User: The target is a NADAR domain-containing protein: MSEAEQQRFTFFWQAHSPFSQWHPSDFTVDGVRYVCAEQYMMAGKARLFGDNEALASILSSKSPKTHKALGRKVRDFDNTRWEKARERIVYEGNRAKFTQSPELLKALLATAGTELVEASPVDRIWGVGLDEEDPRILHPAKWRGLNLLGKVLTKLREDLLAEGVTEASSAES

The starting nanobody is: DVQLVESGGGLVQPGGSLRLSCAASESIFGKKLMAWYRQGPGEQRELVAVISSKGETDYADSVKGRFTISRDNAKNMVYLLMSNLRPEDTAVYYCNRVQAEPWGQGTQVTVSS

Co-folded model of the target and the binder:
């Protein structure tokens, strides 16, 4: 099959999408409850750099916009350390998010056979820097961003499938 | 039910031109990326050209400068103007909304000396 036709994508962007870091999602990791994947990511950033004041503020807020703003203010930030850790942190949060909700798990598994792509015209780290109506989005060589969120979610889906996880498994737990 | 009707194919000599047309139902057409694909003998279907609802385009390298995609949003029509045709352009040509199913019947283009 041609590369363009054989590379099938699931595009997503903004909080209405189950795949967005901002999508409302209740999950628990190590006894701590989160209200979205953004909160988990920013809490993980605060933990990485030992900023307990930022951590407390992040955990007490319910707004993804506030979570992001607080994450930008984490003290003693080092970009090299963040870049080395951010994908693992985002993976861990999303694994909890998607495995603790049968509805979200069903949505993730239904994307099988595609690469998940954050079609954000503005985010060039977690997304591709193009919205889904830009013709260039069909060609990864023309993407203007790393699509780290899409890559993490695609890997998570593949890991769950390899482990035999189904929406029935999540509902029973 | 979804309908796609491709037309305008035919037999043409190398260097010739053809204009393909695609009528799509309103549910397919929408404000989405529309595309032309082609499938040569024994080959996989490949993307040829893409056009956004705003008229932005992208082309496969093999057809740049020779093919022009256009669309008429009021009529739910997509067109492919093919110029300077070559034998390797011989294929069944399909239109669709990007990543959508099902496919239409396609229209055969044969470029032969």
């Amino acid at each position: 099959m041609s590369e363009a036709e054989q590379q099938r994508f699931t595009f997503f962007w903004q909080a209405h999408s189950p795949f967005s870091q901002w999508h409302p999602s209740d999950f628990t990791v190590d006894g701590v409850r989160y209200v979205c994947a953004e909160q988990y990511m920013m809490a993980g950033k605060a933990r990485l750099f030992g900023d307990n004041e930022a951590l407390a503020s992040i955990l007490s807020s319910k707004s993804p916009k506030t979570h992001k703003a607080l994450g930008r203010k984490v003290r003693d930030f080092d970009n090299t350390r963040w870049e080395k850790a951010r994908e693992r942190i985002v993976y861990e949060g999303n694994r909890a998010k998607f495995t603790q909700s049968p509805e979200l798990l069903k949505a993730l598994l239904a994307t099988a056979g595609t690469e998940l792509v954050e079609a954000s015209p503005v985010d060039r780290i977690w997304g591709v820097g193009l919205d889904e109506e830009d013709p260039r989005i069909l060609h990864p060589a023309k993407w203007r961003g790393l699509n780290l969120l899409g890559k993490v979610l695609t890997k998570l889906r593949e890991d769950l499938l390899a482990e035999g996880v189904t929406e029935a498994s999540s509902a029973e737990s | 039910d979804v309908q796609l009707v491709e037309s305008g194919g035919g037999l043409v000599q190398p260097g010739g031109s053809l204009r393909l047309s695609c009528a799509a139902s309103e549910s397919i057409f929408g404000k989405k990326l529309m595309a032309w694909y082609r499938q040569g003998p024994g080959e996989q279907r490949e993307l040829v050209a893409v056009i956004s609802s705003k008229g932005e385009t992208d082309y496969a390298d093999s057809v740049k400068g020779r093919f022009t995609i256009s669309r008429d949003n009021a009529k739910n029509m997509v067109y492919l103007l093919m110029s300077n045709l070559r034998p390797e352009d011989t294929a069944v040509y399909y239109c669709n909304r990007v990543q959508a199913e099902p496919w239409g019947q396609g229209t055969q283009v044969t470029v032969s000396s």

Where do they meet?

Reply: The site combines the target's N-terminal stretch, around strand residues Arg8 and Phe9, with its loop and helical segment from Asp131 to Lys142. There, acidic Glu132, Glu133 and Asp134 precede nonpolar Pro135 and Leu138, then His139 and Lys142. Numbering is sequential along each chain, not by an antibody scheme. All structures and binding effects here are computed, not measured.

User: Nanobody Val50, in CDR2, rests against target Pro135 and Leu138. Summarise the binding consequence of Val50 to Phe.

Reply: Greatly reduced predicted binding. No reliable pose emerges, possibly because the ring is too large for the space valine fills. The starting design remains the template, the design each round builds on.

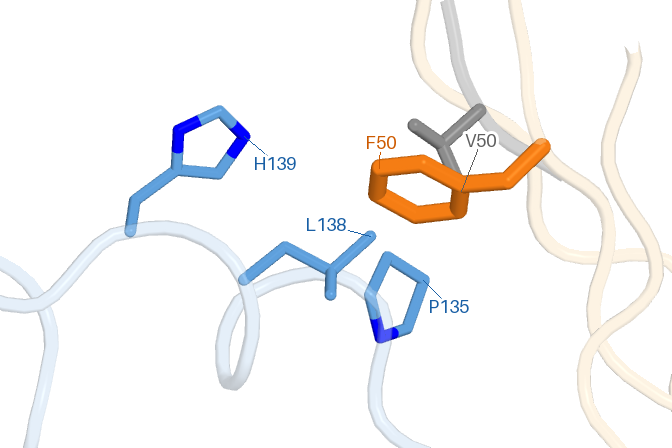
Val50 to Phe near target Pro135, Leu138 and His139, with the old side chain gray, the new one orange and target residues blue. The close-ups each come from a single predicted structure, whose polar contacts are dashed; some don't hold up in repeat predictions, and the text doesn't count them.

User: I only have budget for improvements. Does Val50 to Thr with Ser52 to Gly qualify? Ser52, also in CDR2, touches target Pro135.

Reply: It qualifies; predicted binding goes up. Thr50 keeps target Pro135 but leaves Leu138, and Gly52 only grazes Glu133 and Pro135. Nanobody Lys32 loses its salt bridge to target Glu132. Less bulk may let CDR2 settle around the proline, though neither mutation can be credited alone. Both enter the template.

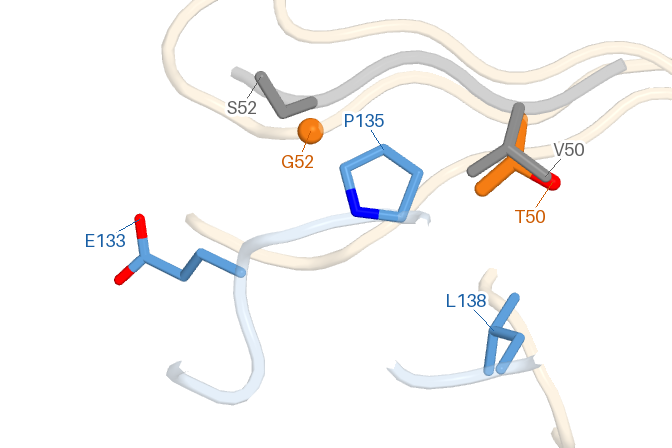
Val50 to Thr and Ser52 to Gly near target Glu133, Pro135 and Leu138.

User: Leu33, in CDR1, lies against target Glu133, Asp134, Pro135 and Leu138. Is Leu33 to Tyr a gain-of-binding variant?

Reply: No, it is predicted to lose heavily, and the model cannot place it with confidence. A larger ring with a polar tip probably fits poorly where leucine nestles. Leu33 stays.

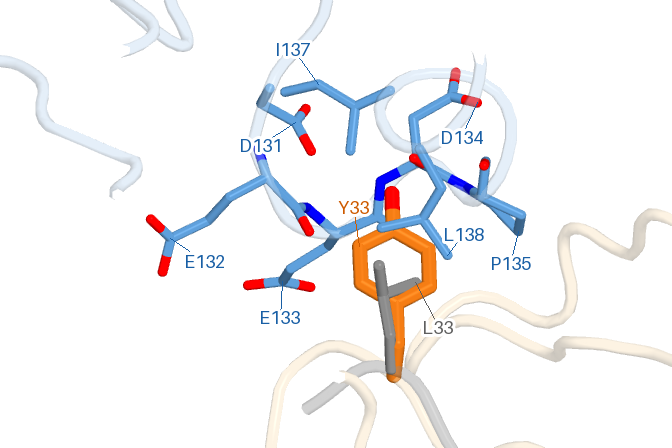
Leu33 to Tyr, overlaid on the template's pose, beside target Asp131 through Pro135, Ile137 and Leu138.

User: Gln99, in CDR3, contacts target Arg8 and Phe9 and hydrogen bonds to the Phe9 backbone. What does Gln99 to Ile do to binding?

Reply: It sharply reduces predicted binding, leaving no dependable pose. Isoleucine's side chain cannot hydrogen bond to the strand, which may contribute. The template is unchanged.

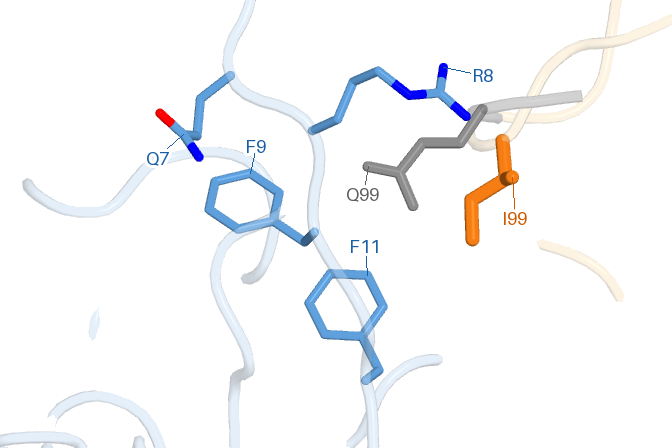
Gln99 to Ile, overlaid on the template's pose, near target Gln7, Arg8, Phe9 and Phe11.

User: In CDR2, Ser53 hydrogen bonds to target Glu133, while Asp58 hydrogen bonds to target His139 and forms a salt bridge with Lys142. Does Ser53 to Leu with Asp58 to Glu make my budget?

Reply: It doesn't; predicted binding falls steeply, with no trustworthy pose. Leucine removes a hydroxyl, and glutamate may carry its charge too far out. Either could be responsible, and neither is kept.

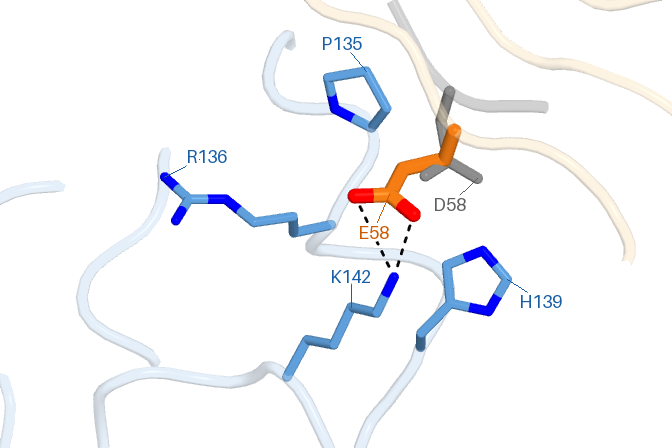
Asp58 to Glu near target Pro135, Arg136, His139 and Lys142.

User: Leu33 spans target Glu133 through Pro135 and Leu138, and CDR2's Glu56 touches Pro135. Does Leu33 to Met with Glu56 to Phe count as a gain?

Reply: No, the computed loss is large. Met33 retains target Pro135 and Leu138 but drops Glu133 and Asp134. Phe56 still meets Pro135, which nanobody Asp58 now touches too. Reduced coverage of the acidic loop may be the cost, although the phenylalanine could also matter. The template stands.

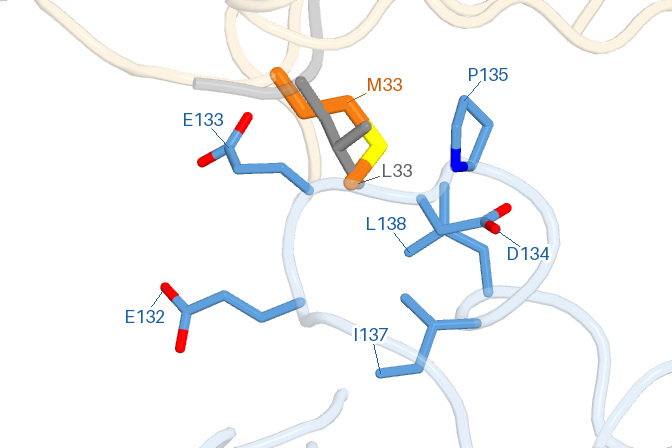
Leu33 to Met beside target Glu132 through Pro135, Ile137 and Leu138.

User: Summarise the effect of Glu56 to Leu alone, at that same contact with target Pro135.

Reply: Enhanced predicted binding. Leu56 lies against both target Asp134 and Pro135. It plausibly offers the proline a better nonpolar partner while removing a negative charge near an acidic loop. Leu56 joins the template.

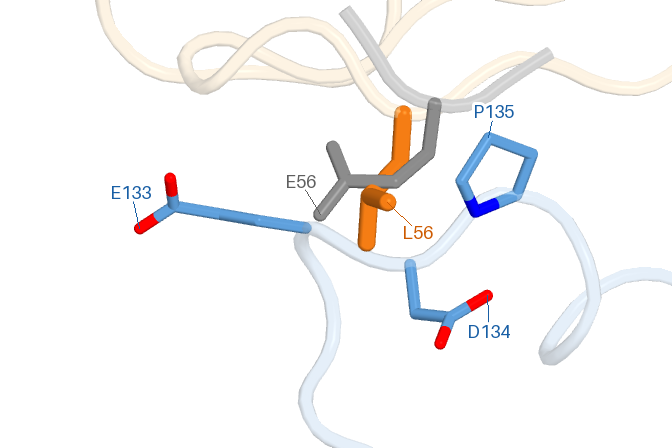
Glu56 to Leu near target Glu133, Asp134 and Pro135.

User: Asp58 pairs with target His139 and Lys142. Gln99 lies along target Arg8 and Phe9, now hydrogen bonding to both. Is Asp58 to Tyr with Gln99 to Tyr worth funding?

Reply: It isn't; modelled binding goes down. Tyr58 touches the same partners without the hydrogen bond or salt bridge. Tyr99 shifts to target Glu5, Gln7 and Leu138, with a backbone hydrogen bond to Glu5. The new contacts apparently fail to repay the lost polar ones, so neither mutation is kept.

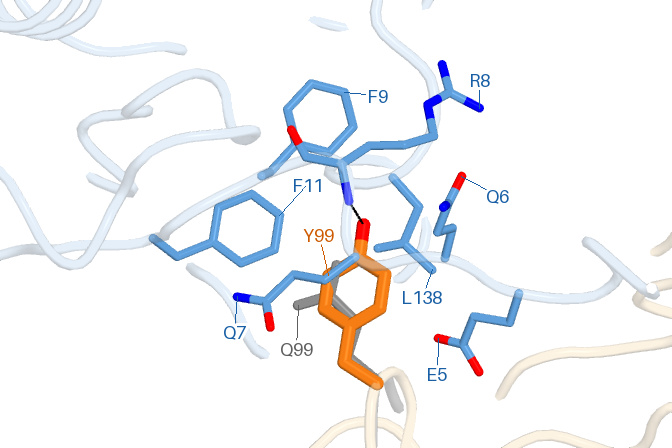
Gln99 to Tyr near target Glu5 through Phe9, Phe11 and Leu138.

User: Leu56 covers target Asp134 and Pro135, and Asp58 still holds His139 and Lys142. Should Leu56 to Thr with Asp58 to Arg be considered a gain?

Reply: No, it is expected to bind far less well, and no convincing complex emerges. Arginine may repel target Lys142, while threonine offers less nonpolar surface. The template keeps Leu56 and Asp58.

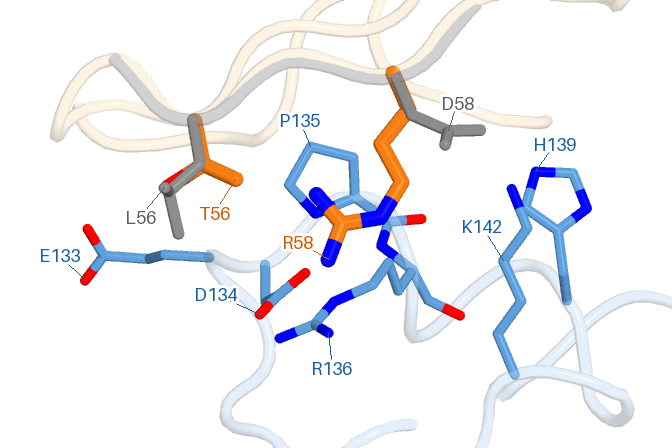
Leu56 to Thr and Asp58 to Arg, overlaid on the template's pose, near target Glu133 through Arg136, His139 and Lys142.

User: Lys54, in CDR2, just brushes target Glu133, and Gln99 bonds to target Arg8 and Phe9. What follows from Lys54 to Tyr with Gln99 to Asn?

Reply: Much weaker predicted binding, without a reliable pose. Shorter asparagine may engage the strand less fully, but this round cannot separate that from the tyrosine's effect. Both are dropped.

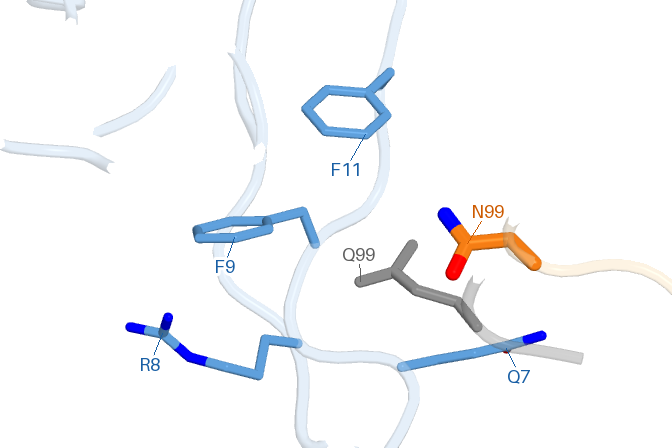
Gln99 to Asn near target Gln7, Arg8, Phe9 and Phe11.

User: In CDR1, Lys31 grazes target Glu133 and Met34 has no consistent target contact. Does Lys31 to Tyr with Met34 to Ile qualify for my budget?

Reply: It qualifies; computed binding rises. Neither new residue steadily touches the target, so direct contacts don't explain it. However, nanobody Lys32 gains packing against target Glu132 and Glu133, and Leu33 against Glu132, suggesting that CDR1 sits differently. The pair enters the template.

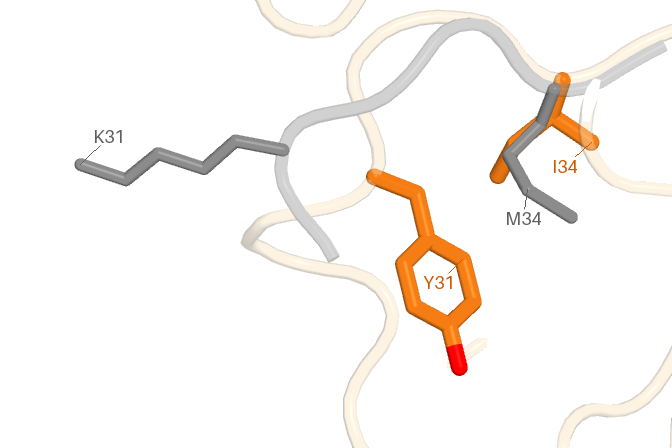
Lys31 to Tyr and Met34 to Ile, with no target residue near enough to show.

User: Thr50 touches target Pro135, and Gln99 holds target Arg8 and Phe9. Is Thr50 to Val with Gln99 to Asn a gain-of-binding variant?

Reply: No, it shows a large predicted loss. Val50 keeps target Pro135 and regains Leu138. Asn99 preserves the bond to the Phe9 backbone but loses the Arg8 bond and the packing on both. That thinner strand contact is a plausible cause, though valine may contribute. The template stays.

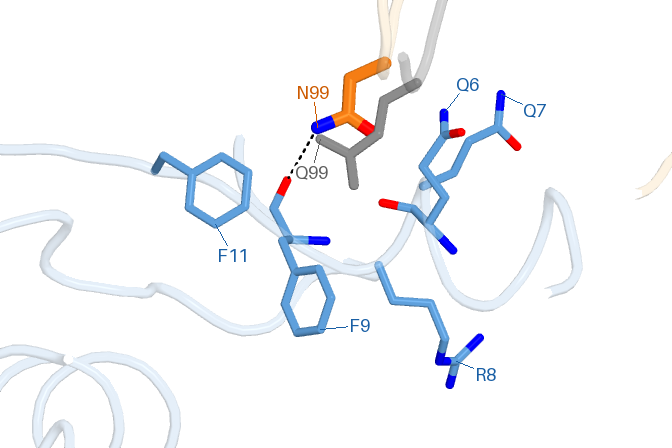
Gln99 to Asn near target Gln6 through Phe9 and Phe11.

User: Thr50 rests on target Pro135, while Gly52 skims Glu133 and Pro135. Summarise Thr50 to Ser with Gly52 to Thr.

Reply: Strongly reduced predicted binding, with no credible pose. Threonine may crowd the target loop where glycine leaves room, and serine gives up a methyl group near the proline. Neither carries forward.

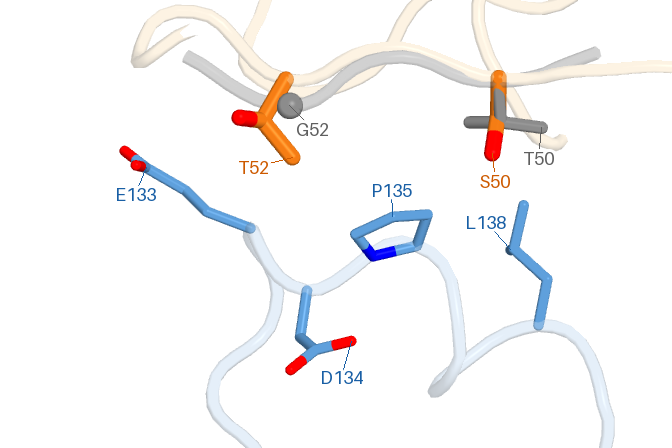
Thr50 to Ser and Gly52 to Thr near target Glu133, Asp134, Pro135 and Leu138.

User: In this template, CDR1's Lys32 lies along target Glu132 and Glu133 and again forms a salt bridge with Glu132. Does Lys32 to Tyr earn a place in my budget?

Reply: It doesn't; predicted binding drops sharply, and the pose is uncertain. Removing a positive charge beside two glutamates is the likely reason. Lys32 stays.

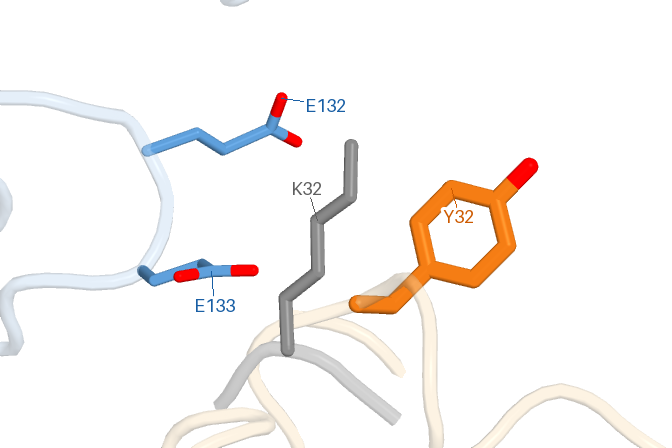
Lys32 to Tyr near target Glu132 and Glu133.

User: Ile51, in CDR2, scarcely reaches target Pro135, and Gln99 bonds to target Arg8 and Phe9. Does Ile51 to Trp with Gln99 to Tyr gain binding?

Reply: No, it loses binding in the model. Trp51 remains at the margin of target Pro135, while Tyr99 contacts Gln7 and Phe9 without either hydrogen bond. Those missing bonds may explain the loss, though tryptophan's bulk could also matter. The template is unchanged.

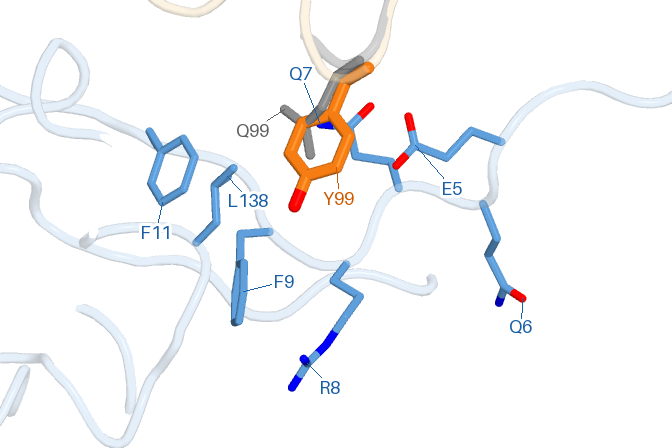
Gln99 to Tyr near target Glu5 through Phe9, Phe11 and Leu138.

User: Which design is best overall?

Reply: The template carrying Lys31 to Tyr, Met34 to Ile, Val50 to Thr, Ser52 to Gly and Glu56 to Leu. It is predicted to bind far better than the start, with a confidently modelled interface.

Its sequence is: DVQLVESGGGLVQPGGSLRLSCAASESIFGYKLIAWYRQGPGEQRELVATIGSKGLTDYADSVKGRFTISRDNAKNMVYLLMSNLRPEDTAVYYCNRVQAEPWGQGTQVTVSS

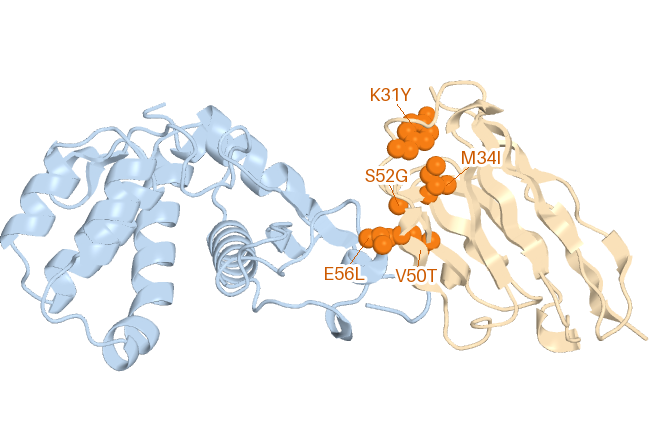
The final complex, with the target pale blue, the nanobody pale orange and side chains that differ from the start as orange spheres.

User: What does this target want from a binder?

Reply: The predictions favor moderately sized, mostly nonpolar side chains over target Pro135 and Leu138, supplied by nanobody Leu33, Thr50, Leu56 and Val98, with tiny Gly52 alongside. Leu56 is the only improvement isolated by a single mutation.

Around that patch they favor matched polar partners: positive Lys32 for target Glu132, the Ser53 hydroxyl for target Glu133, short acidic Asp58 for target His139 and Lys142, and the long amide of Gln99 along target Arg8 and Phe9. Nanobody Tyr31 and Ile34 appear to help indirectly, as a pair.

They disfavor aromatic rings at nanobody positions 32, 33 and 50, and prefer leucine to glutamate at 56. Every variant replacing Asp58 or Gln99 also fares worse, though most carry a second mutation, so both residues are best retained.